# An antibody Fv at the aromatic loops of a DUF192 protein

The target is a DUF192 domain-containing protein from candidate division MSBL1. Its site is a group of loops rich in phenylalanine and tryptophan, interspersed with basic residues.

Target sequence: MPMIVKNTGQILAEEIETADSFWSRFRGLMFKWSFEEGQALLFKFSKPRKFRIHTFFVFFSIDLVYLSKDFEVLEIKEKLSPWRLYKPSVEANYLLELPGGKVEKADLEEGDTLEFRKSESH

Starting Fv: VH: QITLKESGPTLVKPTQTLTLTCTFSGFSLDDDMIFISWIRQPPGKALEWLALITGRDRKANNPSLKSRLTVTKDTSKNQVVLTMTNMDPVDTATYYCARFDIEDMSDYWGQGTLVTVSS VL: DIQMTQSPSSLSTSVGDRVTITCRASQGKGSWFAWYQQKPGKAPKLLIYEATKLQSGVASRFSGSGSGTDFTFTISSLQPEDVATYFCQQGHGSTFTFGQGTKLEIK

Structure prediction before any mutation:
Amino acid sequence: MPMIVKNTGQILAEEIETADSFWSRFRGLMFKWSFEEGQALLFKFSKPRKFRIHTFFVFFSIDLVYLSKDFEVLEIKEKLSPWRLYKPSVEANYLLELPGGKVEKADLEEGDTLEFRKSESH
Amino acid sequence: QITLKESGPTLVKPTQTLTLTCTFSGFSLDDDMIFISWIRQPPGKALEWLALITGRDRKANNPSLKSRLTVTKDTSKNQVVLTMTNMDPVDTATYYCARFDIEDMSDYWGQGTLVTVSS
Amino acid sequence: DIQMTQSPSSLSTSVGDRVTITCRASQGKGSWFAWYQQKPGKAPKLLIYEATKLQSGVASRFSGSGSGTDFTFTISSLQPEDVATYFCQQGHGSTFTFGQGTKLEIK
Repeated sequence: MPMIVKNTGQILAEEIETADSFWSRFRGLMFKWSFEEGQALLFKFSKPRKFRIHTFFVFFSIDLVYLSKDFEVLEIKEKLSPWRLYKPSVEANYLLELPGGKVEKADLEEGDTLEFRKSESH
Repeated sequence: QITLKESGPTLVKPTQTLTLTCTFSGFSLDDDMIFISWIRQPPGKALEWLALITGRDRKANNPSLKSRLTVTKDTSKNQVVLTMTNMDPVDTATYYCARFDIEDMSDYWGQGTLVTVSS
Repeated sequence: DIQMTQSPSSLSTSVGDRVTITCRASQGKGSWFAWYQQKPGKAPKLLIYEATKLQSGVASRFSGSGSGTDFTFTISSLQPEDVATYFCQQGHGSTFTFGQGTKLEIK
């Protein structure tokens, strides 16, 4: 279930784990030993919100991509270190978490639009 | 006013299970940015972190003790409960519960309760 | 597994003196680092977090520095109310670890 940059076709993630507003069973990245290239975590919110993220007990840096309901990139935080708190400046419908450095590698910028390329999930 | 208070037995025999309750007031435990931690201190010795729980029920236990520790919450009673199995005299310590708000790093501590483990 | 070496274990000095306490982690770069004050008979209190950031309401004479494995806590001018035991704390991986403490006294 790849996610790509619409205009360039660049692949952001090939293995995406999703959560919604009822993700209480979803543990996020806490206590994961690694976050590998091609992996992503996608949070979905029923209403736009300024979703704060903390990285307590996360073992690696991550990139954060805040998205509109139409998957337009609204805000990016690159290489958020472990054991930190991030407060976004925008409301968003989705938050995409990627391995640290992936935003730079994909040349992703605010205003870009993302999409799922139809494929069978693994 | 934010307050926390530890309650439970002050004397426990070796091999028994300790159950401590942290009763708090002045805030709701409903946010992942609020950590309730259990921390102990043997008399005259260093602090040791035991466990924590968040308002969204995310938990962490000290790996050196993880099989002995269970932390739970009951938000209807404003309580967090620590259970520690197979107590031993080396577990004699003052046990604290503490609230950390990682948004502004404010910390509020209970007064602590001394638990003595002896036959 | 983090091993913390805090030094000195005790220190006796005069009001107005500069106090320096150090911590060294046994592992490489730790990600969370804090300093706590514990006055006799009281619960600990967070003074400094993220190695250098002063907690709200904490006097400006307290400061922290360092990164990686080596961290320093400083009191620029010791006051009588600063008599306490001071603990460093590192968060790394799956745990928090405290240093053994430094007991600070006025001679």

All structures and outcomes described here are model predictions, and none has been tested by experiment. Numbering is sequential along each chain and follows no antibody scheme. Binder residues carry the prefix VH or VL, and unprefixed residues belong to the target.

In the starting complex, VH F35, VL W32 and VL F96 gather around a hydrophobic patch formed by target F56, F57 and W83. VH D31 and VH E103 form salt bridges with target R52. Each trial is made on, and compared with, the best design so far, called the template.

## The heavy chain along target R52 to F57

Trial 1 makes the substitution VH M33F in CDR-H1, and the model says it strengthens the interface. Phenylalanine lies against R52, H54 and L85, as methionine does, so the gain may come from a flatter, more rigid side chain covering the same surface. Nearby, VH F35 trades H54 for F57, VH W49 leaves F57, VH M105 reaches F56, and VH D32 now uses its backbone to hydrogen-bond with H54. The variant becomes the template.

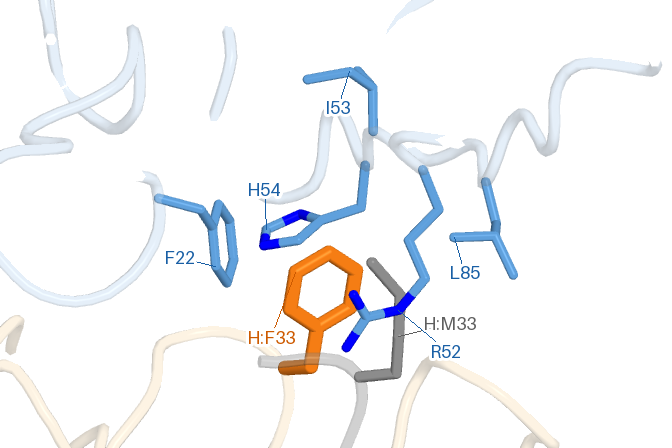
VH M33F beside target R52, H54 and L85, with the old side chain gray, the new one orange and target residues blue. Dashes in these pictures mark polar contacts in a single prediction; the text goes by what most predictions agree on, which may be fewer bonds.

Trial 2 tests VH F33Y/R56Q, and the predicted consequence for complex formation is a loss. The tyrosine touches F51 and R52 and hydrogen-bonds to the R52 backbone, but gives up H54 and L85. In CDR-H2, glutamine bonds to the W23 backbone, where arginine only grazes nearby residues. VH I102 and VH M105 both lose F56. The new hydrogen bonds may not repay the lost packing, although neither substitution can be blamed alone.

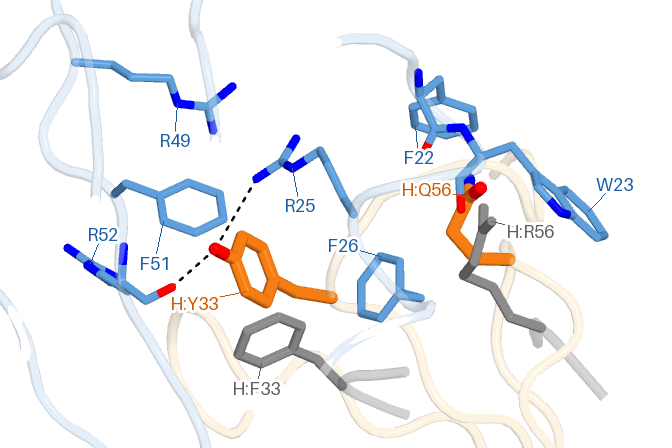
VH F33Y/R56Q with target residues including W23, F26, F51 and R52.

In trial 3, the VH F35S variant is predicted to lose affinity. The template's CDR-H1 phenylalanine rests against F56 and F57, whereas serine makes no lasting contact with the target. A small polar group probably leaves these two rings poorly covered, and VH F35 stays.

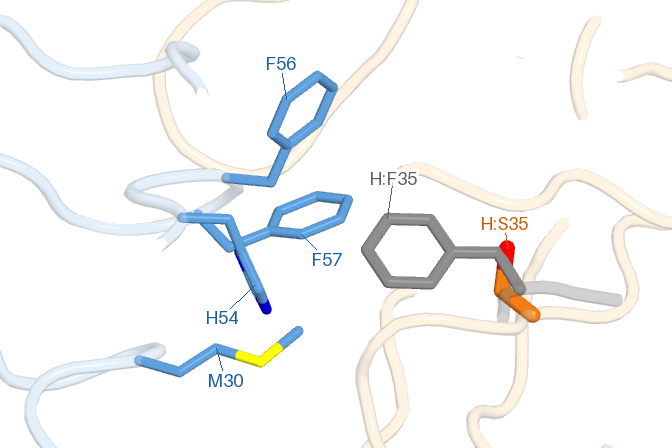
VH F35S with target M30, H54, F56 and F57.

## Around target W83, and across to R52

In trial 4, the VL G91W variant is expected to engage the target far less strongly than the template. This CDR-L3 glycine only brushes W83. Tryptophan contacts both F56 and W83, while VH A60 loses F57. The contacts alone do not explain so large a loss. One possibility is that the interface has little room here, so that a bulky side chain fits only by straining its surroundings.

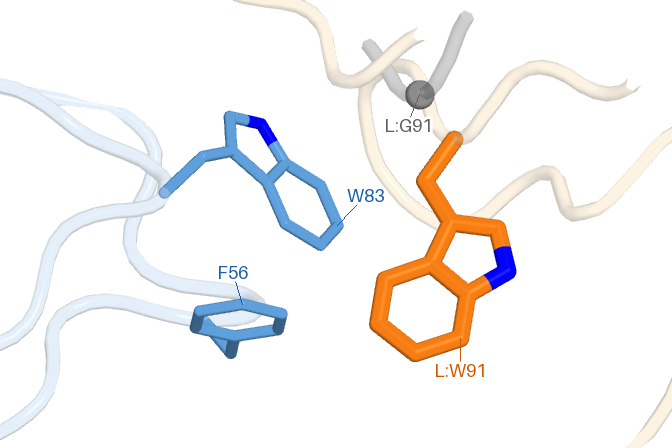
VL G91W with target F56 and W83.

Trial 5 introduces VL W32Y in CDR-L1, which weakens the modelled interface. Tyrosine keeps the contacts with F56 and W83, and VH F35 gains M30, but the salt bridge from VL E50 to R84 disappears. The larger indole may cover the patch better and help hold that charge pair in place. The template keeps its tryptophan.

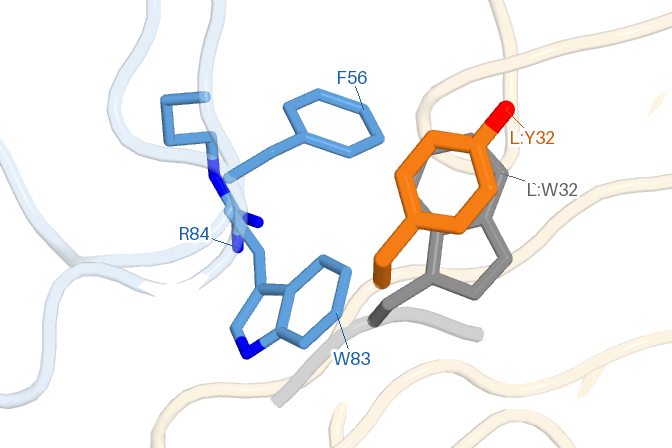
VL W32Y with target F56, W83 and R84.

Trial 6 combines VH E103N/VL G30W, and the computed result for complex formation is a gain. In CDR-H3, asparagine replaces the glutamate's packing and salt bridge at R52 with a hydrogen bond. In CDR-L1, tryptophan preserves the glycine's backbone hydrogen bond to W83 and spreads over F59, F60 and P82. VH F35 also gains M30, and VH F100 gains F56.

Burial of more hydrophobic surface is a plausible cause, but so is a lower cost of removing water from a neutral amide than from a carboxylate. The trial cannot separate them, and both substitutions join VH M33F in the template.

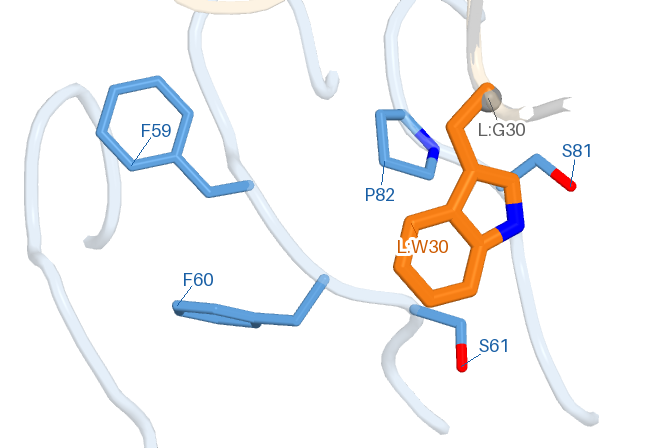
VL G30W with target F59, F60, S61, S81 and P82.

In trial 7, the VL W30E/S94T variant roughly keeps its predicted affinity. Glutamate retains P82 and the backbone bond to W83 but releases F59 and F60. In CDR-L3, threonine settles against F31 and F59, which serine only skims. Its extra methyl group may compensate for the missing indole, or the indole may matter less than its contacts suggest. The template is unchanged.

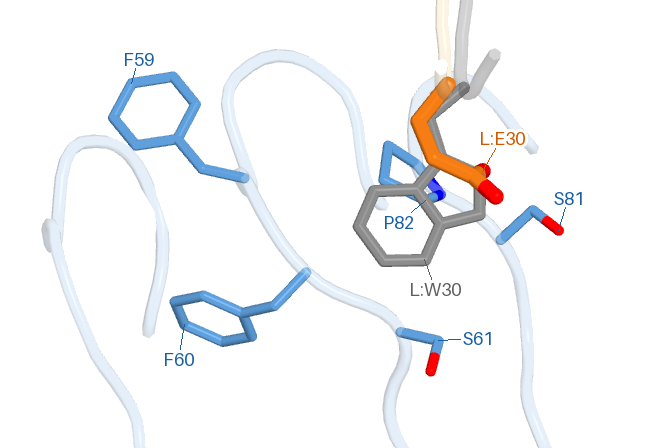
VL W30E with target F59, F60, S61, S81 and P82.

## CDR-H2 and the third loops

In trial 8, the VH A60L/N103D variant is predicted to engage the target less strongly than the template. Leucine in CDR-H2 meets the same F31 and F57 as alanine, adding bulk without a new partner. Aspartate lies against R52, forms a salt bridge with it, and bonds through its own backbone to K87. These apparently useful contacts do not account for the loss. Crowding by leucine or the cost of burying a charge could be responsible.

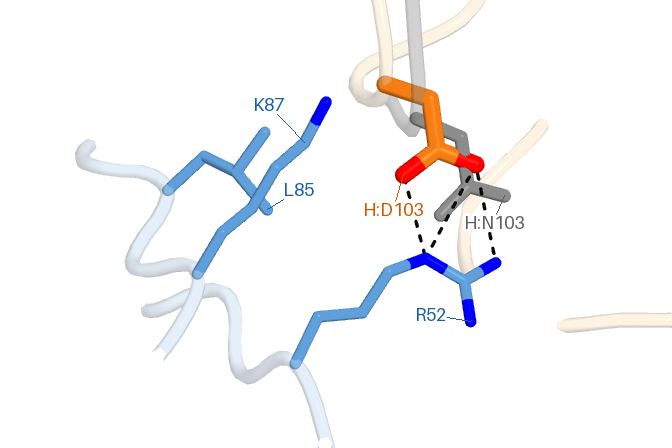
VH N103D with target R52, L85 and K87.

Trial 9 pairs VH N103D/VL G91L, and the model reports a weaker interface. Aspartate again makes the salt bridge to R52, and leucine reaches F56 and W83. Meanwhile VH A60 loses F57, VH F100 loses F56, and VL E50 no longer rests against R84. The loss at VH A60 also occurs with VL G91W, which suggests that bulk at VL 91 disturbs packing across the two chains. The aspartate may share the blame.

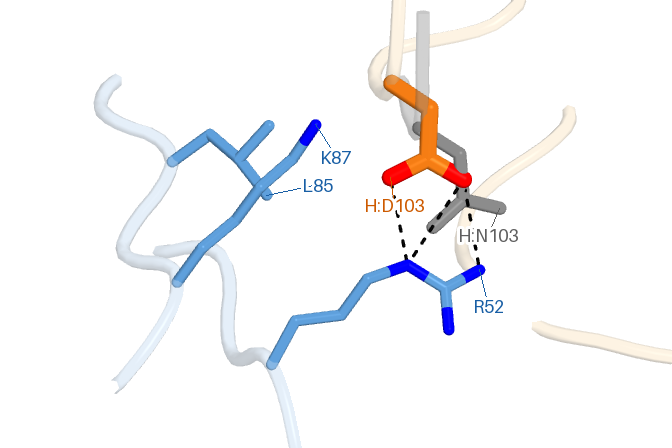
VH N103D beside target R52, L85 and K87.

Trial 10 places VH R58F in CDR-H2, and the predicted effect on complex formation is a loss. The arginine sits close to the like charge of R27, yet it hydrogen-bonds to that residue's backbone and lies along R27 and M30. Phenylalanine keeps M30 and exchanges R27 for F31 and F57, while VH F35 loses M30 and VH F100 loses F56. The arginine's bond and fit seem to outweigh any repulsion, and it is retained.

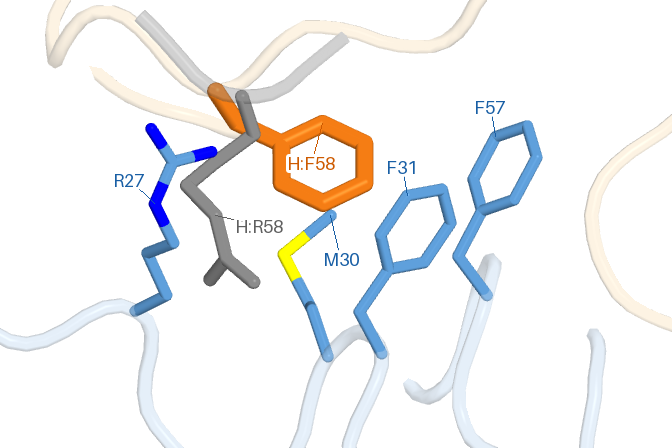
VH R58F with target R27, M30, F31 and F57.

In trial 11, the VH A60L/VL G91L variant suffers a large loss of predicted affinity. The Fv shifts on the target, leaving VH L60 in contact with F57 but not F31, and VL L91 against W83. VL E50 gains a hydrogen bond to the L85 backbone, but VH D32 loses its bond to H54, and VH F35 loses M30 and F56. Enlarging both small residues probably keeps the aromatic patch from seating as before.

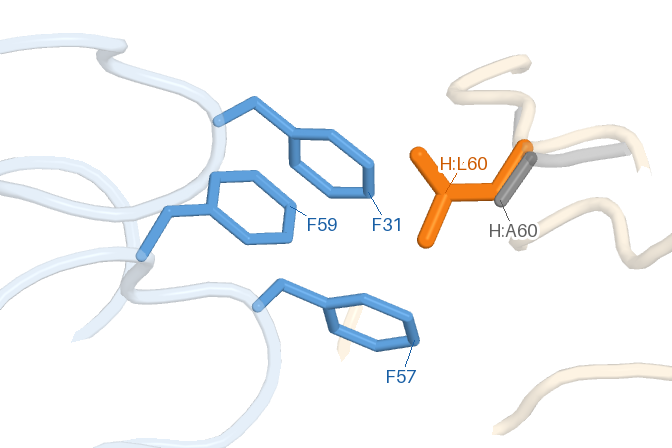
VH A60L with target F31, F57 and F59, the old binder laid onto the new pose.

## CDR-L3 near target F57 and F59

In trial 12, the VL F96Y variant is computed to engage the target far less strongly than the template. The phenylalanine contacts F57 and W83. With tyrosine, the model cannot place the Fv reliably, so the new contacts are unknown. A hydroxyl forced into a tight, nonpolar space would be costly, but that explanation is tentative.

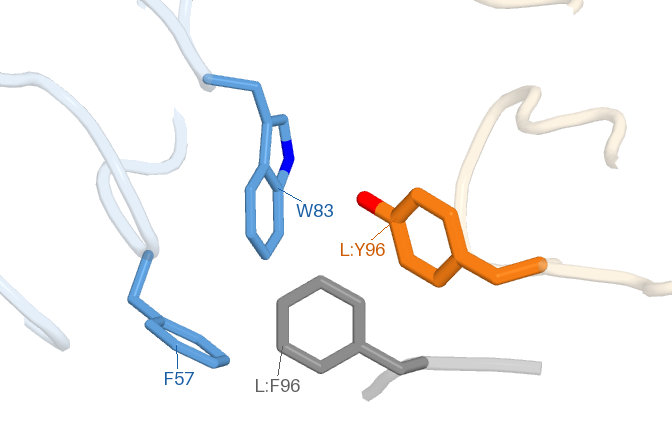
VL F96Y with target F57 and W83, the variant laid onto the earlier design's pose.

Trial 13 makes VH R56K/VL F96S, and the model says the pair greatly weakens the interface. The Fv adopts a different pose, in which neither new residue holds a stable contact. The hydrogen bond that VH R56 makes to the W23 backbone in the current template is gone, as is the packing of VL F96 against F57 and W83. Trial 12 makes the missing ring a likely contributor, although the lysine's effect is not isolated.

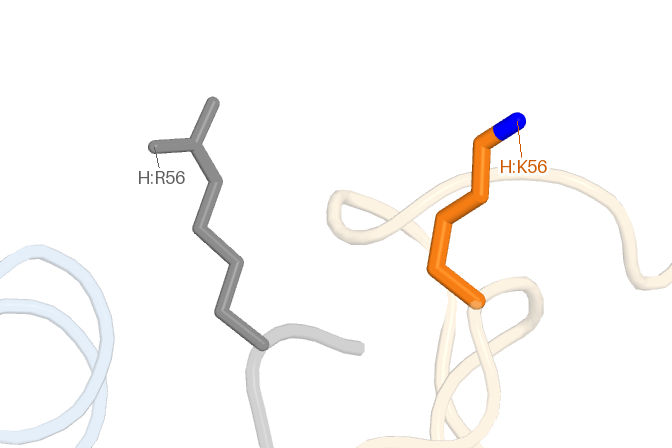
VH R56K with the old binder laid onto the new pose and no target residue near enough to draw.

Trial 14 tests VL S94Y, and the modelled consequence for complex formation is a loss. Serine lightly touches F31, F57 and F59, whereas tyrosine presses against F31 and F59. At the same time, VH F35 loses M30 and F56, and VH A60 loses F57. The ring seems to win its contacts at the heavy chain's expense, a cost not seen with the smaller threonine in trial 7. The template stands.

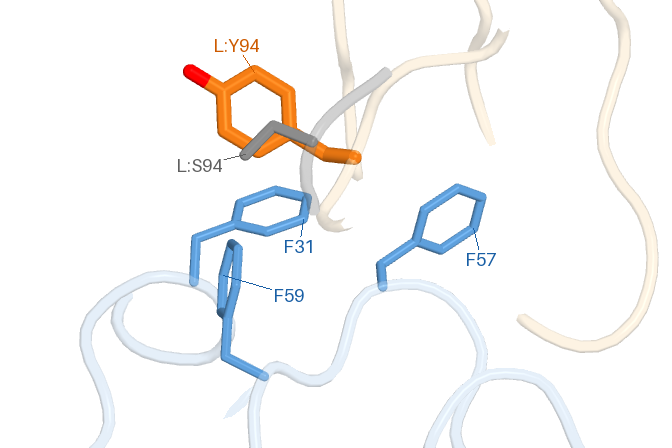
VL S94Y with target F31, F57 and F59.

## The interface as a whole

The best design is the template from trial 6, carrying VH M33F/E103N and VL G30W. It is predicted to bind far better than the starting Fv, with moderate confidence in the modelled interface.

Final Fv: VH: QITLKESGPTLVKPTQTLTLTCTFSGFSLDDDFIFISWIRQPPGKALEWLALITGRDRKANNPSLKSRLTVTKDTSKNQVVLTMTNMDPVDTATYYCARFDINDMSDYWGQGTLVTVSS VL: DIQMTQSPSSLSTSVGDRVTITCRASQGKWSWFAWYQQKPGKAPKLLIYEATKLQSGVASRFSGSGSGTDFTFTISSLQPEDVATYFCQQGHGSTFTFGQGTKLEIK

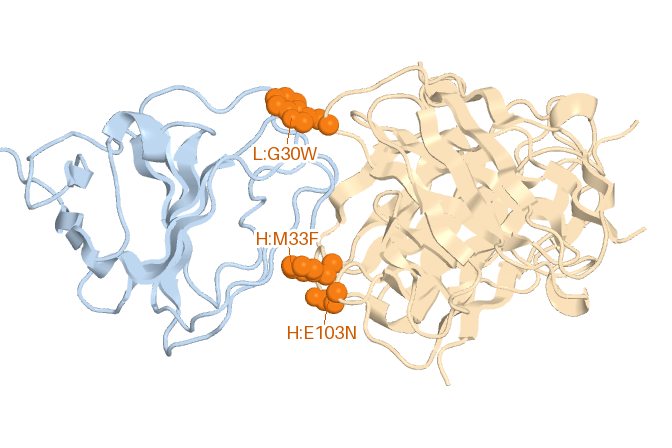
The whole final complex, with the target pale blue, the binder pale orange and side chains that differ from the start as orange spheres.

The predictions favor an aromatic cradle for target F56, F57 and W83, with phenylalanine at VH 35 and VL 96 and tryptophan at VL 32. Even tyrosine is a poor replacement at those light-chain positions. Against R52 and H54, they prefer phenylalanine to methionine at VH 33. Tryptophan at VL 30 and neutral asparagine at VH 103 are favored as a pair, though glutamate at VL 30 serves about as well when accompanied by threonine at VL 94.

Around this core, the favored design keeps arginine at VH 58, bonded to the target backbone, and a salt bridge from VL E50 to R84. The predictions argue for keeping glycine at VL 91 and a small residue at VL 94. They also lean toward alanine at VH 60 and away from aspartate at VH 103, on the evidence of combined substitutions only. Above all, they disfavor stripping rings from the cradle, or adding bulk that gains a local contact while loosening the existing packing around F56 and F57.